Target, peptidyl-prolyl cis-trans isomerase from a Gammaproteobacteria bacterium: MECSVKIKKDCIVAIHFTLSNTDGEKLDTTEGGEASNYMHGVGNLLPVVESALEGKQAGDKVQITVQPEDGFGETKPELTRMIPPSTFEGVRNLQPGMRLDAKDPDGHVQPIIIEAITKDGIIINGNHPLAGQVLKFDISVESVREATEEEIAHGHIH
Binder, the starting nanobody, numbered sequentially along the chain: DVQLVESGGGLVQAGGSLRLSCAASGFPIFMVDMYWGRQAPGKGREWVSGIWLTSRYIAYASSVKGRFTISRDNAKNTLYLQMNNLKPEDTALYYCVKGPDGAKYPPSFDDPDLYWGQGTQVTVSS

The predicted pose of the binder on its target:
Amino acid sequence: MECSVKIKKDCIVAIHFTLSNTDGEKLDTTEGGEASNYMHGVGNLLPVVESALEGKQAGDKVQITVQPEDGFGETKPELTRMIPPSTFEGVRNLQPGMRLDAKDPDGHVQPIIIEAITKDGIIINGNHPLAGQVLKFDISVESVREATEEEIAHGHIH
Amino acid sequence: DVQLVESGGGLVQAGGSLRLSCAASGFPIFMVDMYWGRQAPGKGREWVSGIWLTSRYIAYASSVKGRFTISRDNAKNTLYLQMNNLKPEDTALYYCVKGPDGAKYPPSFDDPDLYWGQGTQVTVSS
Repeated sequence: MECSVKIKKDCIVAIHFTLSNTDGEKLDTTEGGEASNYMHGVGNLLPVVESALEGKQAGDKVQITVQPEDGFGETKPELTRMIPPSTFEGVRNLQPGMRLDAKDPDGHVQPIIIEAITKDGIIINGNHPLAGQVLKFDISVESVREATEEEIAHGHIH
Repeated sequence: DVQLVESGGGLVQAGGSLRLSCAASGFPIFMVDMYWGRQAPGKGREWVSGIWLTSRYIAYASSVKGRFTISRDNAKNTLYLQMNNLKPEDTALYYCVKGPDGAKYPPSFDDPDLYWGQGTQVTVSS
């Protein structure tokens, strides 16, 4: 049995994870694929996730619930608006989920997502898709190693 | 150091296909929003596609929806854009774009916290 390296600053860590919301809806996962690599202690992950992984080793599992203030923030209601259909006149086959540019109230062009198309207008959403969500991370540590001097110097994994 | 290296551009006939790649370093792409942008000759920049931190949230500009597919390989730290049924109006310099760390709102083109790659030229002949 090999002595396991424990996660600390400047370790290269391979993880499997599943990200879900509080309703149990799976939002992303490494299941069925390769583990994802990151360098620990250098801001590669959300701070609360990184903290939960500190001191863990290969084979360990971690479950973390992340509140919006530690994740992608709260929704801002003013970023969800109903606008006239004429705003996107000329856009063929407008559908929910499309990403388009729209002017905000201050005249700045902002990327938005079409949330819904209704008889009264088009509902657009300028919030991050994960804004306002409580997120659950289920993480398995697959491997841990110390980064090389070159990896540390360049900030990337070889 | 953040680095984005685009490749896969070139000259292609209308109706053809190209696959763009963007090799990222200095950050893991599974923790940030990533985008493709483009700039046609004599025109401003436009967003082409975005893939949010989770691959579940993907968006396309209406002009490319159904023809282009954004994807990423988190293990290889690489973003892709598969472009099918190319048209002359798709001719542009295509950029890989890293979104701001911890972004809570989609950025505008002028957001100083965006990191733009050097771009790869796609030219579609009729």
Every structure and every outcome here is computed; nothing has been tested at the bench, so read each effect as a model's prediction.

Problem: The starting nanobody is the current lead. In its CDR2, Thr54 hydrogen-bonds to the backbone of the target's Leu27 and lies against Leu27 and Leu130. Ala59, in the same loop, has no lasting contact. What happens if both become tyrosine, T54Y and A59Y?

Solution: The pair is predicted to diminish binding, so the starting nanobody remains the current lead. The model gives no reliable placement for either tyrosine. One plausible reason is size: Tyr54 is much bulkier than the threonine it replaces. The two mutations came together, so their shares can't be separated.

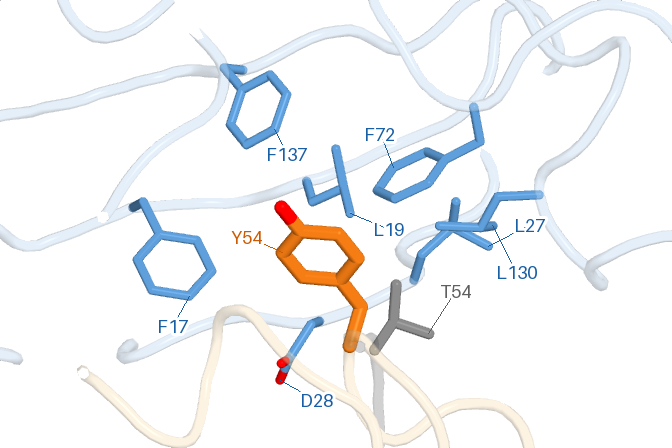
Close-up of T54Y, with the old side chain gray, the new one orange and the target's residues, including Leu27 and Leu130, blue. Each close-up shows one of several predicted models, with close polar atoms joined by dashes; the text follows the consensus of the predictions, so the two can differ.

Problem: Phe30 in CDR1 rests on the target's Phe17, Ser36 and Leu45. Arg56 in CDR2 forms a salt bridge with Glu25, hydrogen-bonds to the backbone of Lys26 and also touches Leu27. How does the design fare with F30L and R56Y?

Solution: Predicted affinity decreases, and the current lead stays. Neither new side chain can be placed with confidence. Tyrosine has no positive charge to pair with Glu25, which may account for part of the loss, but the design doesn't isolate either mutation.

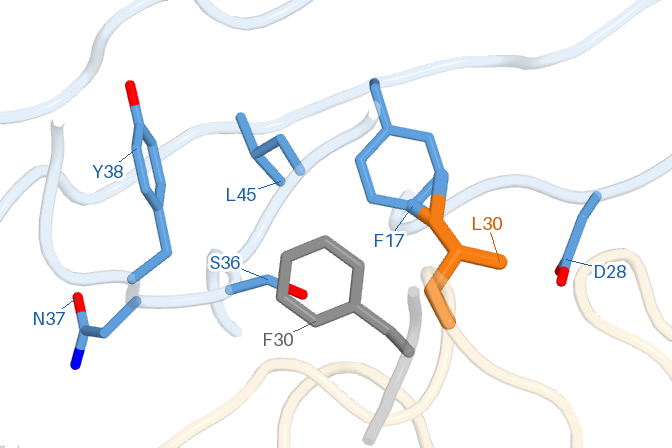
Close-up of F30L near the target's Phe17, Asp28, Ser36 and Leu45.

Problem: Trp52 in CDR2 lays its aromatic side chain against the target's His128 and Pro129. Would a small polar residue do there, as in W52N?

Solution: This single mutation is predicted to diminish binding greatly, and it is not carried forward. The new asparagine has no dependable modelled position. The likely reason is that it offers far less nonpolar surface than tryptophan.

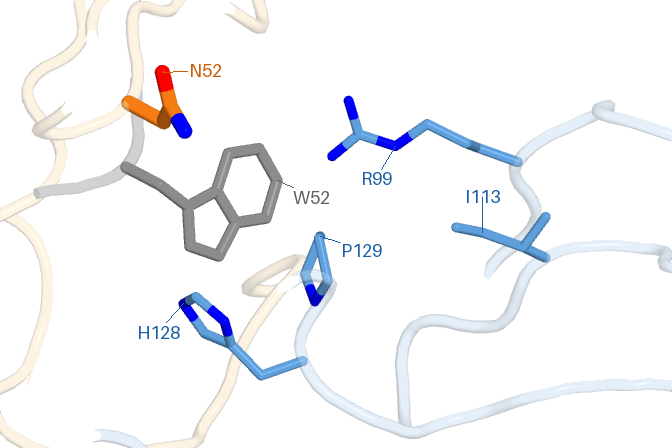
Close-up of W52N, with the target's Arg99, Ile113, His128 and Pro129.

Problem: Lys104 in CDR3 sits against the target's Phe72 and Gly73. What does K104V, which removes the charge and shortens the side chain, do to the current lead?

Solution: Predicted binding hardly moves, and the lead is kept. Val104 makes no lasting contact. Elsewhere, Ser62 gains a hydrogen bond to Asp101, while Tyr105 loses its hydrogen bond and its packing with Lys76. These gains and losses may roughly cancel.

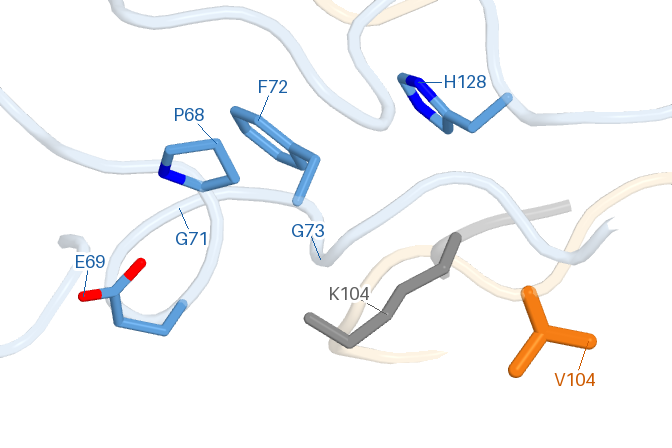
Close-up of K104V beside the target's Phe72, Gly73 and neighbouring residues.

Problem: Two CDR3 residues change at once, P107G and F109I. Pro107 only grazes the target's Arg99 and Pro111, while Phe109 rests on Asp101. Does the interface tolerate both?

Solution: The design is predicted to diminish binding, so the current lead is unchanged. Neither replacement settles into a trustworthy position. Glycine is more flexible than proline and isoleucine lacks an aromatic ring; either difference could matter, and the contacts don't say which.

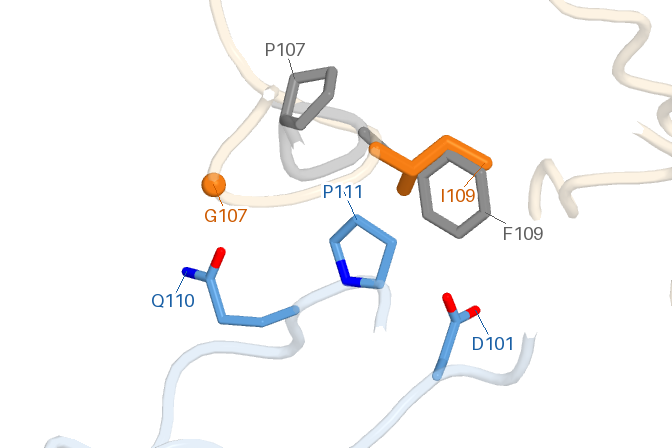
Close-up of P107G and F109I, the variant laid onto the earlier design's pose, with the target's Asp101, Gln110 and Pro111.

Problem: Gly50, at the start of CDR2, has no lasting contact with the target. Is there room for a larger nonpolar side chain, G50L?

Solution: Predicted affinity decreases, and the glycine is retained. The model can't place Leu50 reliably. Added bulk may disturb the fit, but the contacts don't explain the loss directly.

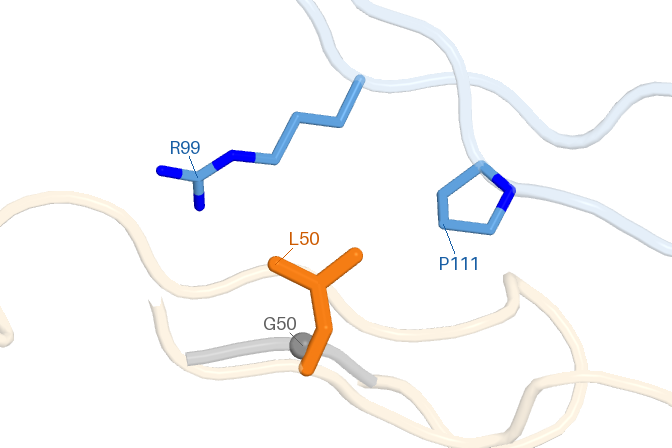
Close-up of G50L, with the target's Arg99 and Pro111.

Problem: F30L is tried again, now alongside P106V. In the current lead, Phe30 touches the target's Phe17, Ser36 and Leu45, and Pro106 in CDR3 touches Pro111 and Gly126. What does this combination do?

Solution: Predicted binding stays about level, and the lead holds. Leu30 still reaches Phe17 and adds Asp28; Val106 keeps Pro111 but not Gly126. Gly26 gains a backbone hydrogen bond to Asn44, while Pro28 loses its contact with that residue. Both replacements are nonpolar, which may be why some of the original packing survives.

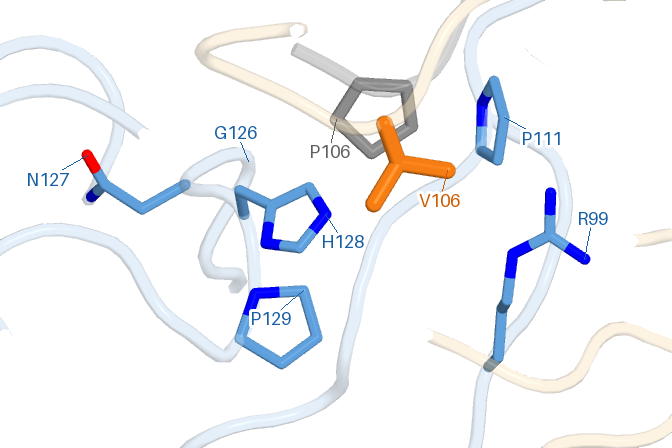
Close-up of P106V, with the target's Pro111, Gly126, Asn127 and nearby residues.

Problem: Two CDR2 residues change together, W52M and T54V. Trp52 covers the target's His128 and Pro129; Thr54 touches Leu27 and Leu130 and hydrogen-bonds to Leu27's backbone. Can these nonpolar side chains stand in?

Solution: The design is predicted to bind about as well as the current lead, which is not replaced. Met52 keeps Pro129 but not His128. Val54 keeps both leucines but has no side-chain hydrogen bond to offer. Retained nonpolar contact may offset what is lost.

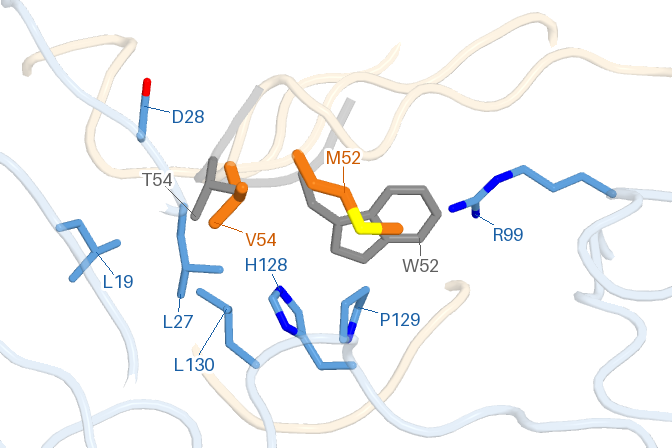
Close-up of W52M and T54V, with target residues including Leu27, His128, Pro129 and Leu130.

Problem: Gly26 in CDR1 lies at the edge of the contact, brushing the target's Asn44, Gly155 and His156. What follows from G26E, which introduces a long, negatively charged side chain?

Solution: It is predicted to diminish binding, and the current lead remains in place. No reliable position emerges for Glu26. The extra size and charge may be hard to accommodate where glycine has no side chain at all.

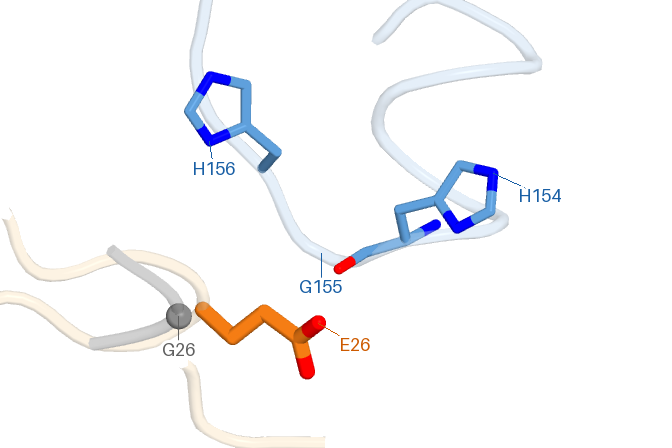
Close-up of G26E, with the target's His154, Gly155 and His156.

Problem: Tyr57 in CDR2 lies against the target's Pro129 and Leu130. How much does the interface depend on that large ring, if Y57S removes it?

Solution: Very little, by this prediction: binding is essentially unchanged, and the lead stays. Ser57 still touches Pro129 but not Leu130. Phe30 gains contact with Ile15, while Tyr105 loses its hydrogen bond to Lys76. The remaining contact may be enough at this position.

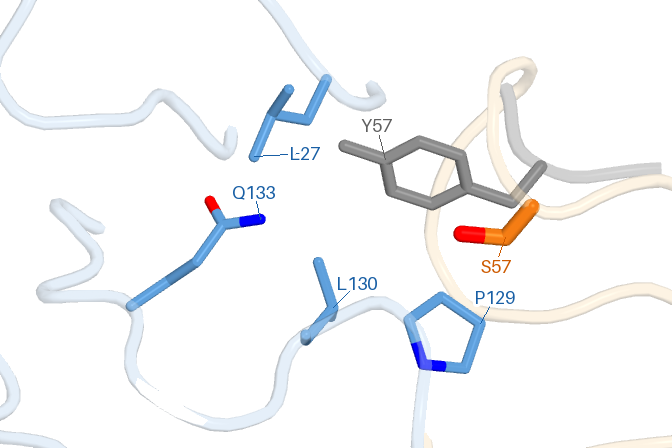
Close-up of Y57S, with the target's Leu27, Pro129, Leu130 and Gln133.

Problem: In CDR1, Phe27 makes slight contact with the target's Asn44 and Gly155, and Met31 rests on Leu45. What does it cost, or gain, to shrink both with F27G and M31S?

Solution: Predicted affinity decreases sharply, and neither mutation is kept. Both new residues lack a confident placement. The pair removes two sizeable nonpolar side chains, a likely source of the loss, though their separate contributions are unknown.

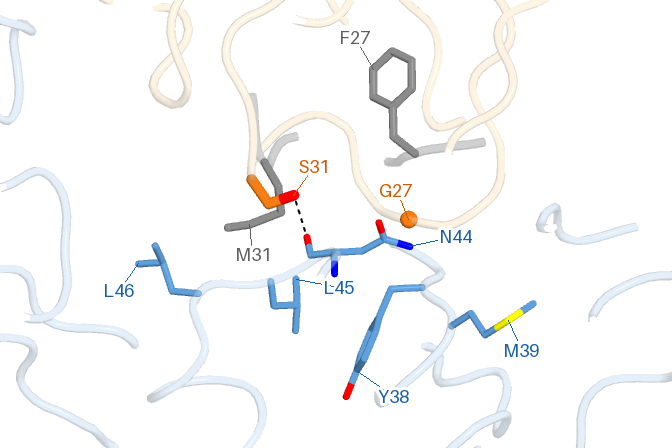
Close-up of F27G and M31S, with the target's Tyr38, Met39, Asn44, Leu45 and Leu46.

Problem: Tyr105 in CDR3 hydrogen-bonds to the target's Lys76 and packs against Lys76 and Leu79. Its neighbour Pro106 touches Pro111 and Gly126. What happens with Y105F and P106Q?

Solution: The pair is predicted to boost binding, and this design becomes the current lead. Phe105 keeps both packing contacts without the hydrogen bond. Gln106 touches Pro111 and Asn127 and hydrogen-bonds to Asn127's backbone. That new polar contact is a reasonable explanation, but the two mutations were not separated.

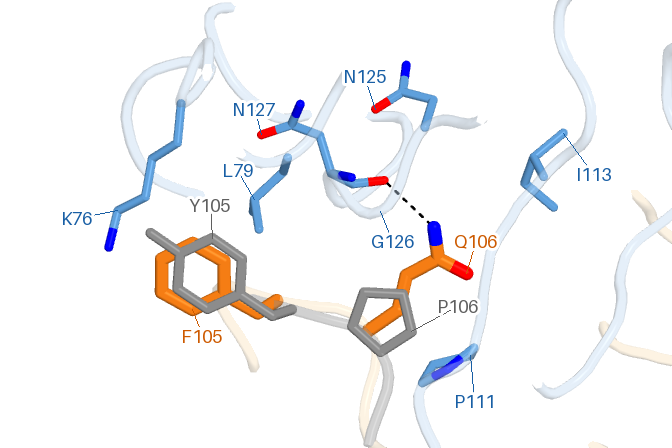
Close-up of Y105F and P106Q, with target residues including Lys76, Leu79, Pro111 and Asn127.

Problem: Starting from the new lead, P28Q changes CDR1 and S108V changes CDR3. Pro28 sits on the target's Tyr38 and Asn44; Ser108 makes only faint contact with Val109, Gln110 and Pro111. Do these swaps help?

Solution: The design is predicted to diminish binding by a large margin, so the lead with Phe105 and Gln106 stands. Neither new side chain is placed dependably. Losing proline's rigid, nonpolar surface may contribute, but the contacts don't divide the blame.

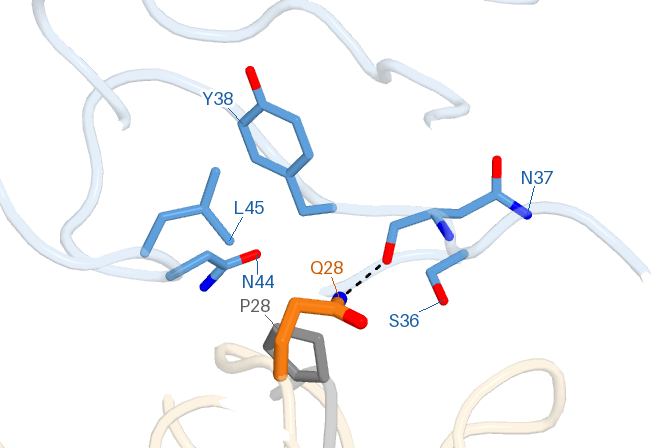
Close-up of P28Q, with the target's Ser36, Asn37, Tyr38, Asn44 and Leu45.

Problem: Asp110 in CDR3 has no lasting contact with the target. What does D110W do, exchanging a small acid for a large aromatic residue?

Solution: Predicted affinity increases greatly, and the design is the new current lead. Trp110 packs against His108 and hydrogen-bonds to Val109's backbone. The whole binder also shifts: Trp47 and Trp52 now reach Pro111, while Thr54 loses its hydrogen bond to Leu27's backbone. The larger aromatic surface probably helps, alongside the altered pose.

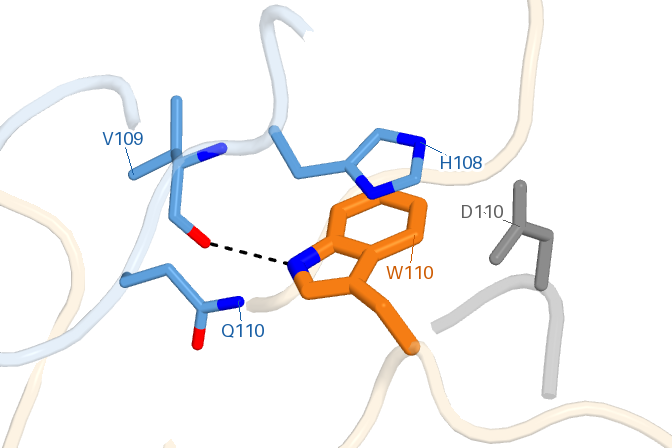
Close-up of D110W, the old binder laid onto the new pose, with the target's His108, Val109 and Gln110.

Problem: Two adjacent CDR1 residues change on this lead, F30R and M31F. Phe30 touches the target's Phe17, Ser36 and Leu45; Met31 touches Leu45. Can a charged residue work beside a new aromatic one?

Solution: Together they are predicted to boost binding, and the design takes over as the current lead. Arg30 forms a salt bridge with Asp28, hydrogen-bonds to Ser36 and Thr29's backbone, and still touches Phe17. Phe31 covers Phe17, Ser36 and Leu45. Arginine's charge suits Asp28, while Phe31 appears to take over the packing Phe30 gives up.

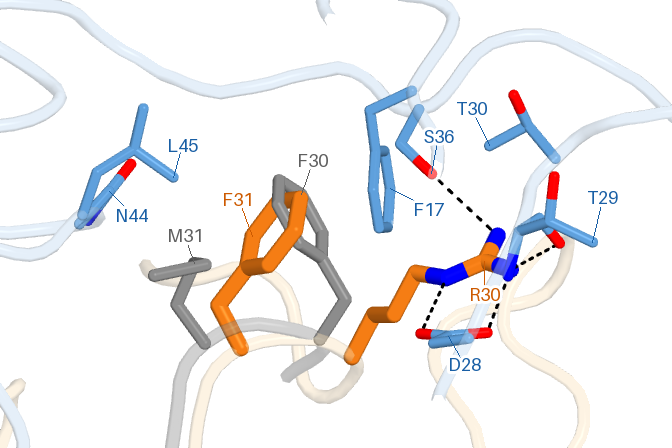
Close-up of F30R and M31F, with target residues including Phe17, Asp28, Thr29, Ser36 and Leu45.

This last design is the overall best, predicted to bind far better than the starting nanobody. It carries F30R, M31F, Y105F, P106Q and D110W.
Final nanobody: DVQLVESGGGLVQAGGSLRLSCAASGFPIRFVDMYWGRQAPGKGREWVSGIWLTSRYIAYASSVKGRFTISRDNAKNTLYLQMNNLKPEDTALYYCVKGPDGAKFQPSFWDPDLYWGQGTQVTVSS

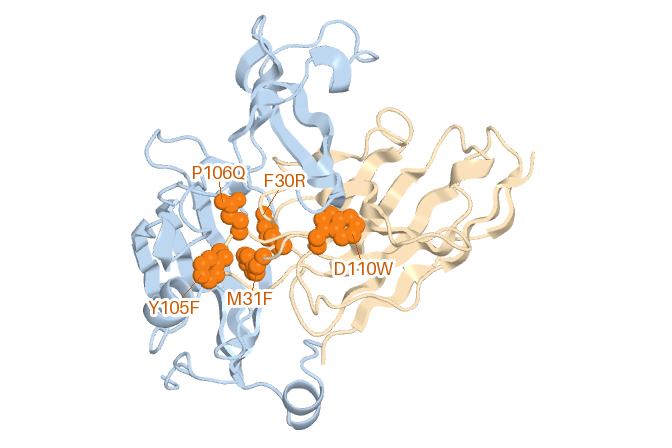
The whole final complex, target pale blue and binder pale orange, with the side chains that differ from the start shown as orange spheres.

What does this target want from a binder? The predictions favor a large aromatic residue at binder position 110, near the target's His108 and Val109; this is the clearest gain, because D110W was tried alone. In CDR1, they favor arginine at 30 facing Asp28 together with phenylalanine at 31 over Phe17 and Leu45, though only as a pair. Leucine at 30 gave mixed results in two different pairs. In CDR3, phenylalanine at 105 with glutamine at 106 is favored, again without separate credit.

Position 52 calls for nonpolar surface against Pro129: tryptophan serves well, methionine held level alongside T54V, and asparagine cost a great deal. At 54, threonine or valine looks safer than tyrosine, with the doubt that each swap had a partner. Arg56 is worth keeping for its salt bridge with Glu25, although its replacement was never tested alone. Positions 57 and 104 are more forgiving, since serine and valine there changed little.

The predictions advise against filling Gly26 with glutamate or Gly50 with leucine. They also warn against the pairs F27G with M31S, P28Q with S108V, and P107G with F109I, without showing which member of each does the harm.